The starting design is a 71-residue minibinder that sits against a strand and a neighbouring helix of its target, a bacterial DUF3800 domain-containing protein (possibly just one domain of it).

Target: MVIFIDESGIHKQTGHSTASVVYVRVKNLEKFEDGIKKIEKDLNISSFHWAEERWLMKNKFLSRIFELDFTVKVAIFENPVGLGAILESVFQHLIIEENINKIYIDGEKPKWYEHKLKKVLRDKGVAVKKLKTVRSRSEVGIQLADALASLIRYYHDNPEEKDAKKWFNKLKKEKKLSLELWVNA

Starting design: MVTVILRSKSGREFILEIARELLDWLASKPDGSYIVLYGPDSTTKIEKQDGKFFYTAEYEGERHTVVLPIN

A model of the two together, with the target as the first chain:
Amino acid sequence: MVIFIDESGIHKQTGHSTASVVYVRVKNLEKFEDGIKKIEKDLNISSFHWAEERWLMKNKFLSRIFELDFTVKVAIFENPVGLGAILESVFQHLIIEENINKIYIDGEKPKWYEHKLKKVLRDKGVAVKKLKTVRSRSEVGIQLADALASLIRYYHDNPEEKDAKKWFNKLKKEKKLSLELWVNA
Amino acid sequence: MVTVILRSKSGREFILEIARELLDWLASKPDGSYIVLYGPDSTTKIEKQDGKFFYTAEYEGERHTVVLPIN
């Protein structure tokens, strides 16, 4: 089992804006990575990054991810939210896996974040062989986690926007989304 | 695991099993916090309010609700 973790919107300081954390679960890493690379090749892009793409490309990429074998769990927060609350949500309700070969966490996190996550996992009896932080462009699984965190955050901030609503509903319909947690602040 | 029994309006029972860790997490959060579980044939919402868990499941076109205290 390989896990990809990313968040979106945690730096916003205004109320009524959304932050999200996603936990993308992959059983067959090689097939999954090959699938994302094929999507990127077919779409003529070297990598996907939500903030850098227009809705036309967002729609093309999102239409293809349903070919991939993954599940996703999400925790959703109302800002302002701190990194500590995000860490708690990842540990407490996303960690119901028996065996994890590797966890990839997107972005530049302080070393204490990575070490604390490892400690909490060990204390919960979850076997994890490797945990590391990575840049989204170096790991295609993190690109999917970035896309899903951003989509889910955007949808909750803009529930009437047709594109985001369509894709969020498809995640549910296609059994990709397995768990949603909402934290009332 | 915790087992919750939901009863339809017609008296049919069905069983929801949920990880204890999720209920403990919800118990620690402010009122109005909730969990949604997206199952193969059902969707379950568990909401914390006023020292209780409100379990609502949609199954076979019916909506079922059970209220249990947090303990």

The binder's third strand pairs with the target's backbone: Tyr34, Val36 and Tyr38 hydrogen-bond to target Trp182, Glu180 and Ser178, respectively. Between them, binder Ile35 and Leu37 rest against target Leu181 and Leu179. The binder's first helix adds Leu22 and Trp25, and its Lys29 forms a salt bridge with target Glu88. All structures and outcomes here come from computer prediction, not laboratory measurement.

## Round 1: positions 9 and 66

Q: What do Lys9Glu and Val66Thr do to the starting design?

A: The variant ranks higher and becomes the running best. Neither position, in a loop and the sixth strand respectively, keeps contact with the target before or after, and binder Pro30 loses its contact with target Asn184. The contacts do not explain the gain.

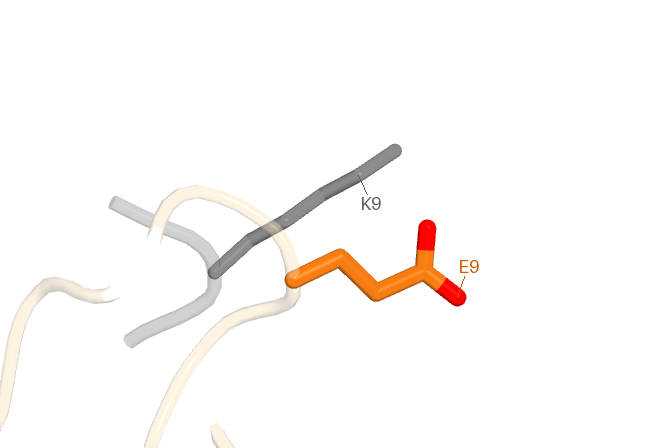
Lys9Glu, with no target residue near enough to draw; close-ups show old side chains in gray, new ones in orange and target residues in blue. Only one of the repeated predictions is pictured each time, with dashes for its possible hydrogen bonds; the text goes by what most predictions agree on, which may be fewer bonds.

## Round 2: positions 22 and 35

Q: How does the running best respond to Leu22Met with Ile35Tyr?

A: Predicted affinity is far lower, and both are dropped. Helix residue 22 moves from target Leu179 to His93, while strand residue 35 moves from Leu181 to Leu179. A bulky tyrosine may fit poorly against these leucines, though either substitution could be responsible.

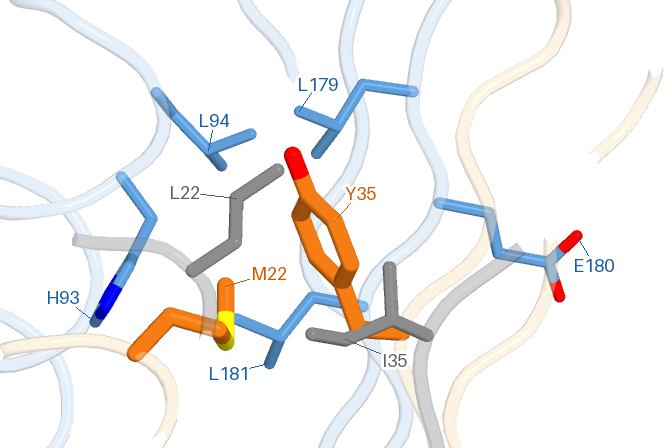
Leu22Met and Ile35Tyr beside target His93, Leu179 and Leu181.

## Round 3: positions 21 and 34

Q: What happens with Glu21Met and Tyr34Phe?

A: The pair underperforms badly in silico and is set aside. Binder Glu21 has no lasting contact, whereas Tyr34 lies against target Trp182 and bonds to its backbone. Phenylalanine removes only a hydroxyl, but the variant cannot be placed reliably, leaving the cause unclear.

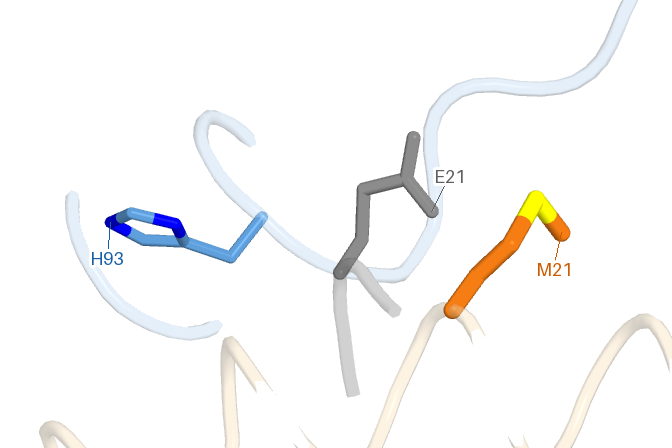
Glu21Met near target His93, with the variant overlaid on the earlier pose.

## Round 4: positions 29 and 37

Q: What follows from Lys29Asn and Leu37Glu?

A: The ranking is essentially unchanged, so the running best stays. Binder Lys29, which in that design just grazes target Val183, gives way to an asparagine in fuller contact. Glu37 still meets target Leu179, perhaps through the nonpolar stem of its side chain. Binder Tyr34 gains a hydrogen bond to Glu180 while Pro40 loses one to Lys175, so gains and losses may cancel.

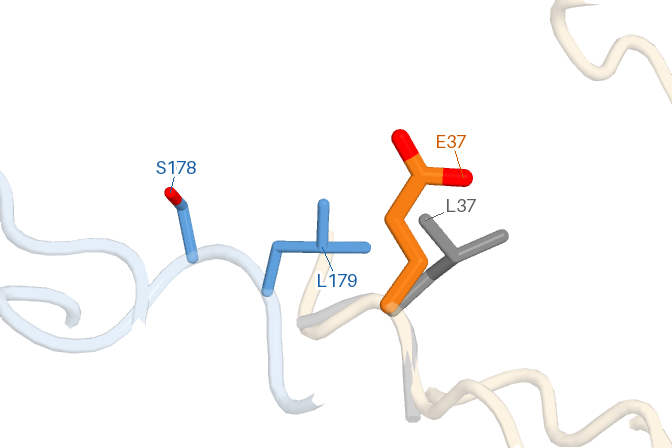
Leu37Glu beside target Ser178 and Leu179.

## Round 5: position 37

Q: How does Leu37Phe fare alone?

A: It is inferior by the score and is not kept. Both side chains touch target Leu179, so no lost contact accounts for this. A rigid ring may fit here less comfortably than a more flexible chain.

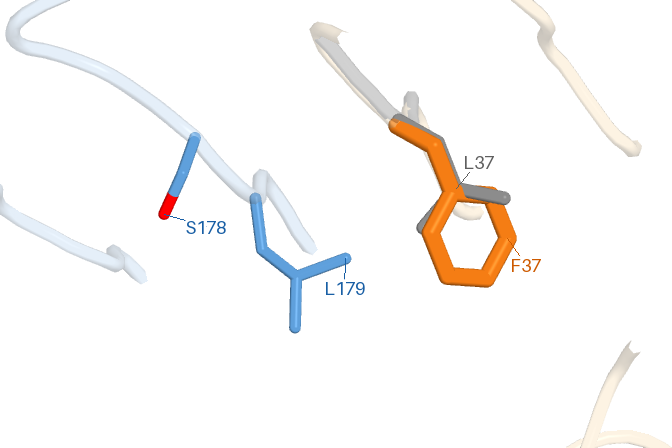
Leu37Phe next to target Ser178 and Leu179.

## Round 6: positions 21 and 38

Q: What about Glu21Lys together with Tyr38Gln?

A: The modelled interaction gets much weaker, and neither carries forward. Binder Tyr38 lies against target Lys172 and Leu177 through Leu179, hydrogen-bonding to Glu180 and the Ser178 backbone. The variant sits differently: Gln38 makes only a backbone bond, now to Glu180, and Lys21 forms a salt bridge with target Glu88. Losing the ring may let the strand slip, although the new charge could also move the binder.

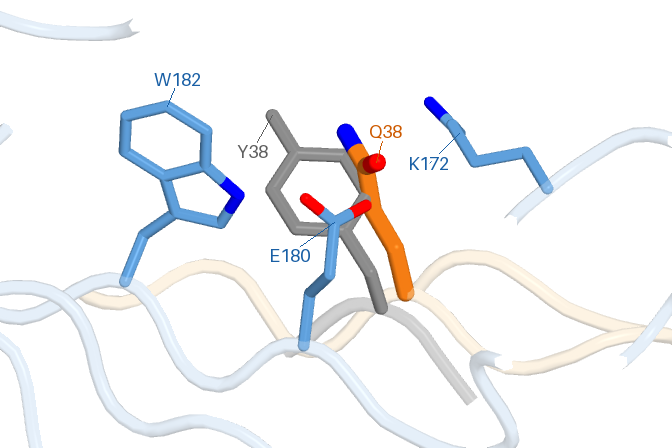
Tyr38Gln with target Lys172, Glu180 and Trp182, the old binder overlaid on the new pose.

## Round 7: positions 22 and 38

Q: And if Tyr38Gln accompanies Leu22Met?

A: This variant ranks far lower and is discarded. No dependable binding arrangement emerges. The substitutions replace two binder side chains that touch target Leu179, one from the helix and one from the strand, and their effects cannot be separated.

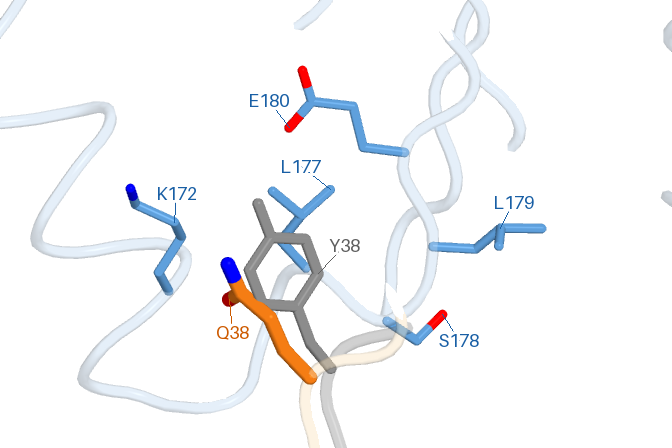
Tyr38Gln near target Lys172 and Leu177 through Glu180, with the variant overlaid on the earlier pose.

## Round 8: position 38

Q: What does Tyr38Arg do by itself?

A: Predicted affinity is lower, so tyrosine stays. Arg38 forms a salt bridge and a backbone bond with target Glu180, but the binder shifts and the tyrosine's contacts with Lys172 and Leu177 through Leu179 disappear. A charge pair apparently cannot replace that broad aromatic surface.

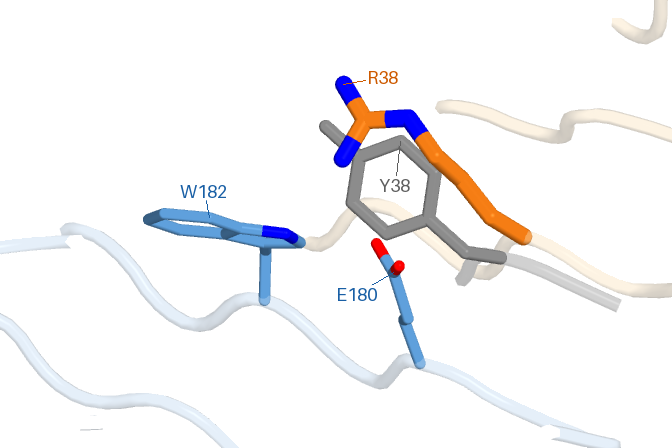
Tyr38Arg with target Glu180 and Trp182, the old binder overlaid on the new pose.

## Round 9: positions 32 and 35

Q: How do Gly32Ser and Ile35Arg turn out?

A: They are far inferior by the score and are left behind. Binder Gly32 brushes target Trp182 and Asn184, and Ile35 rests on Leu181. The variant's placement is too uncertain to read. Arginine may bring charge into a nonpolar patch, or serine may restrict a backbone that needs glycine's freedom.

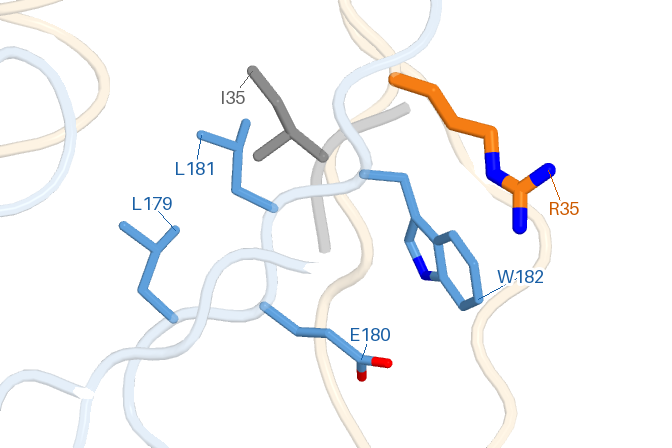
Ile35Arg beside target Leu179 through Trp182.

## Round 10: positions 37 and 40

Q: What is the effect of Leu37Ala with Pro40Ala?

A: The modelled interaction weakens sharply, and the running best stands. Binder Leu37 covers target Leu179, and the Pro40 backbone bonds to Lys175. The alanines remove nonpolar surface and may loosen the loop, but without a trustworthy model of the complex, neither explanation is established.

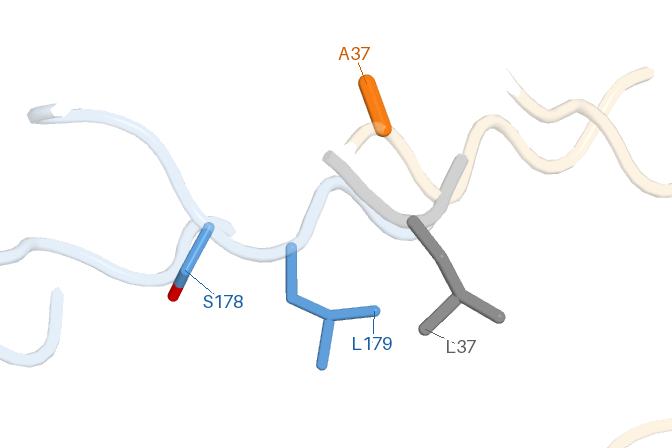
Leu37Ala near target Ser178 and Leu179, with the variant overlaid on the earlier pose.

## Round 11: position 36

Q: What comes of Val36Leu?

A: It underperforms by a wide margin in silico and is not adopted. Binder Val36 pairs with the backbone of target Glu180, whereas the leucine variant finds no reliable position. Valine branches at its beta carbon, a shape that favors strands, and the longer leucine lacks this feature.

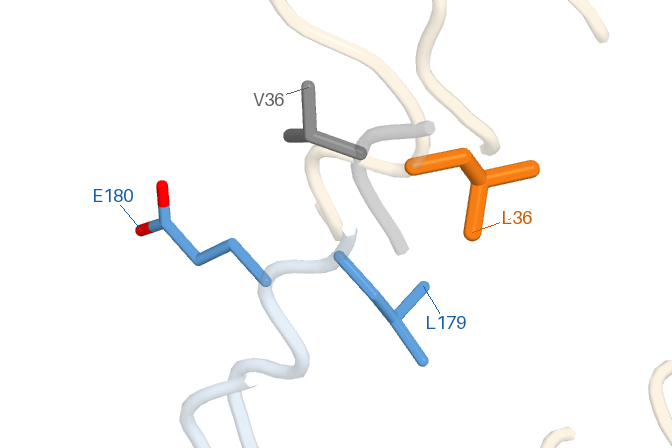
Val36Leu near target Leu179 and Glu180, with the variant overlaid on the earlier pose.

## Round 12: position 36

Q: What comes of Val36Thr?

A: Predicted affinity is higher, making this the running best. The backbone bond to target Glu180 persists and no new contact appears. Threonine keeps valine's size and branching, and its hydroxyl may better suit a site beside a charged residue.

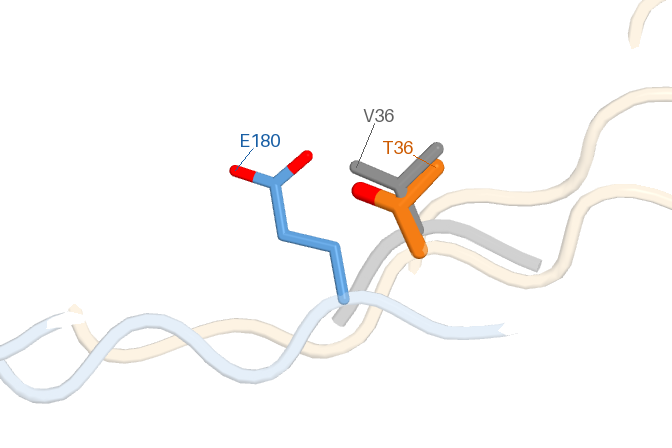
Val36Thr beside target Glu180.

## Round 13: position 37

Q: How does Leu37Phe fare with Thr36 in place?

A: It ranks far lower, and leucine remains. As in round 5, contact with target Leu179 survives, which again suggests that the ring reaches this spot but fits it poorly.

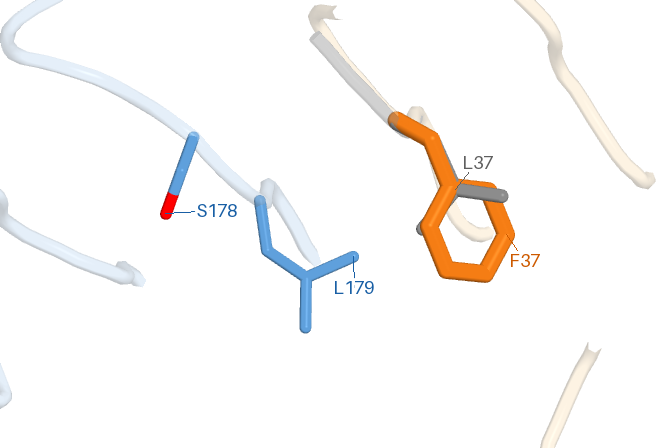
Leu37Phe alongside target Ser178 and Leu179.

## Round 14: position 25

Q: What happens with Trp25Phe in the binder's helix?

A: It outperforms the running best in silico and takes its place. Phe25 keeps the tryptophan's contacts with target Glu88, Gln92 and Leu181, trading Val183 for Ser89. Binder Glu21 now reaches target Ile96, and Ile35 reaches Leu179. The smaller ring may let the helix settle closer.

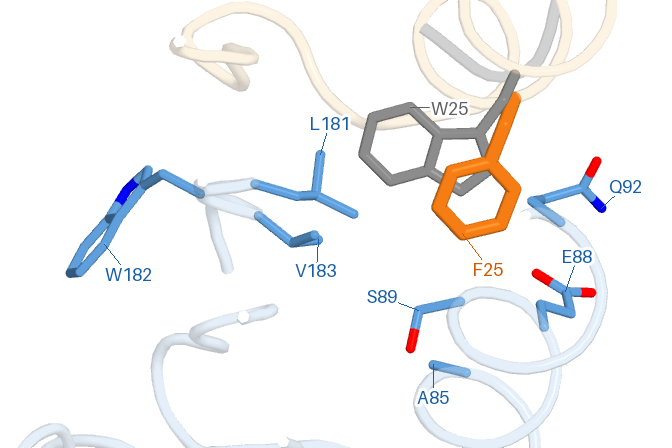
Trp25Phe among target Glu88, Ser89, Gln92, Leu181 and Val183.

## Round 15: positions 22 and 39

Q: What do Leu22His and Gly39Ala bring?

A: The modelled interaction gets weaker, so neither is kept. Binder Leu22 only skims target Gln92, His93, Ile96 and Leu179, while His22 presses against Leu94 and Leu179. Ala39 retains glycine's backbone bond to target Lys175. Binder Glu21 and Phe25 gain His93, but Ala19, Glu21 and Phe25 lose Ile96, Ile95 and Glu88, respectively. Histidine may displace the helix, though alanine could contribute.

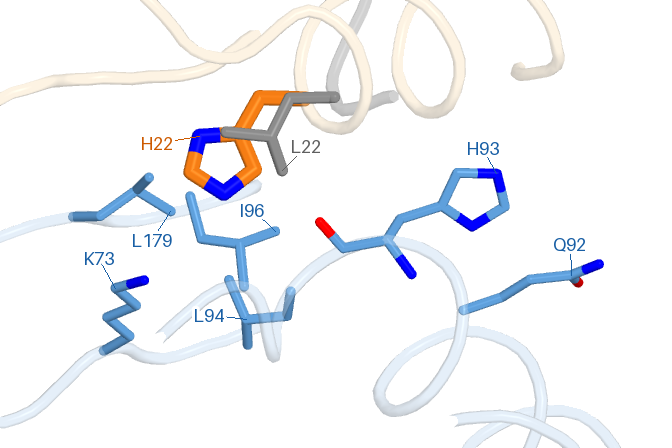
Leu22His among target Gln92, His93, Leu94, Ile96 and Leu179.

## What this target wants

The best design carries Lys9Glu, Trp25Phe, Val36Thr and Val66Thr, and ranks far higher than the start, with a confidently predicted interface.

Final design: MVTVILRSESGREFILEIARELLDFLASKPDGSYITLYGPDSTTKIEKQDGKFFYTAEYEGERHTTVLPIN

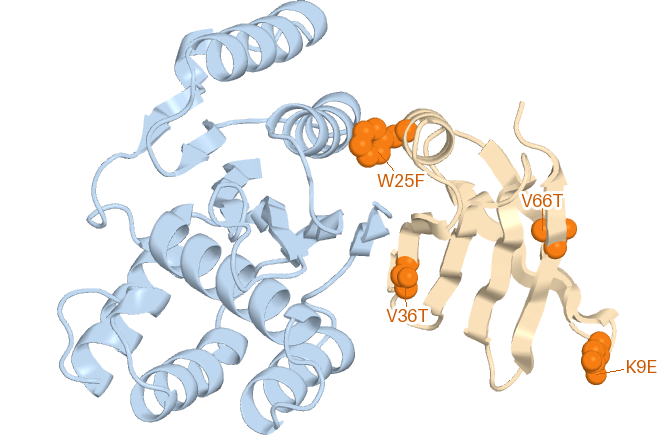
The final complex, with the target pale blue, the binder pale orange and side chains that differ from the start as orange spheres.

The predictions favor a binder strand paired with target Ser178, Glu180 and Trp182, flanked by loop hydrogen bonds to Lys175 and Asn184. Along that strand they favor a small, beta-branched residue at 36, with threonine ahead of valine, and tyrosine's broad ring at 38. Binder Ile35 and Leu37 cover target Leu179 and Leu181, while Tyr34 lies against Trp182. In the binder's helix, phenylalanine at 25 is preferred to tryptophan for bridging the target's helix and strand, with Ala19 and Glu21 reaching Ile96 nearby.

The clearest things to avoid are leucine at 36, phenylalanine at 37 and arginine at 38. Substitutions at 21, 22, 32, 34, 35, 39 and 40, along with alanine at 37 and glutamine at 38, rank lower but appear only in pairs, so their individual effects remain uncertain.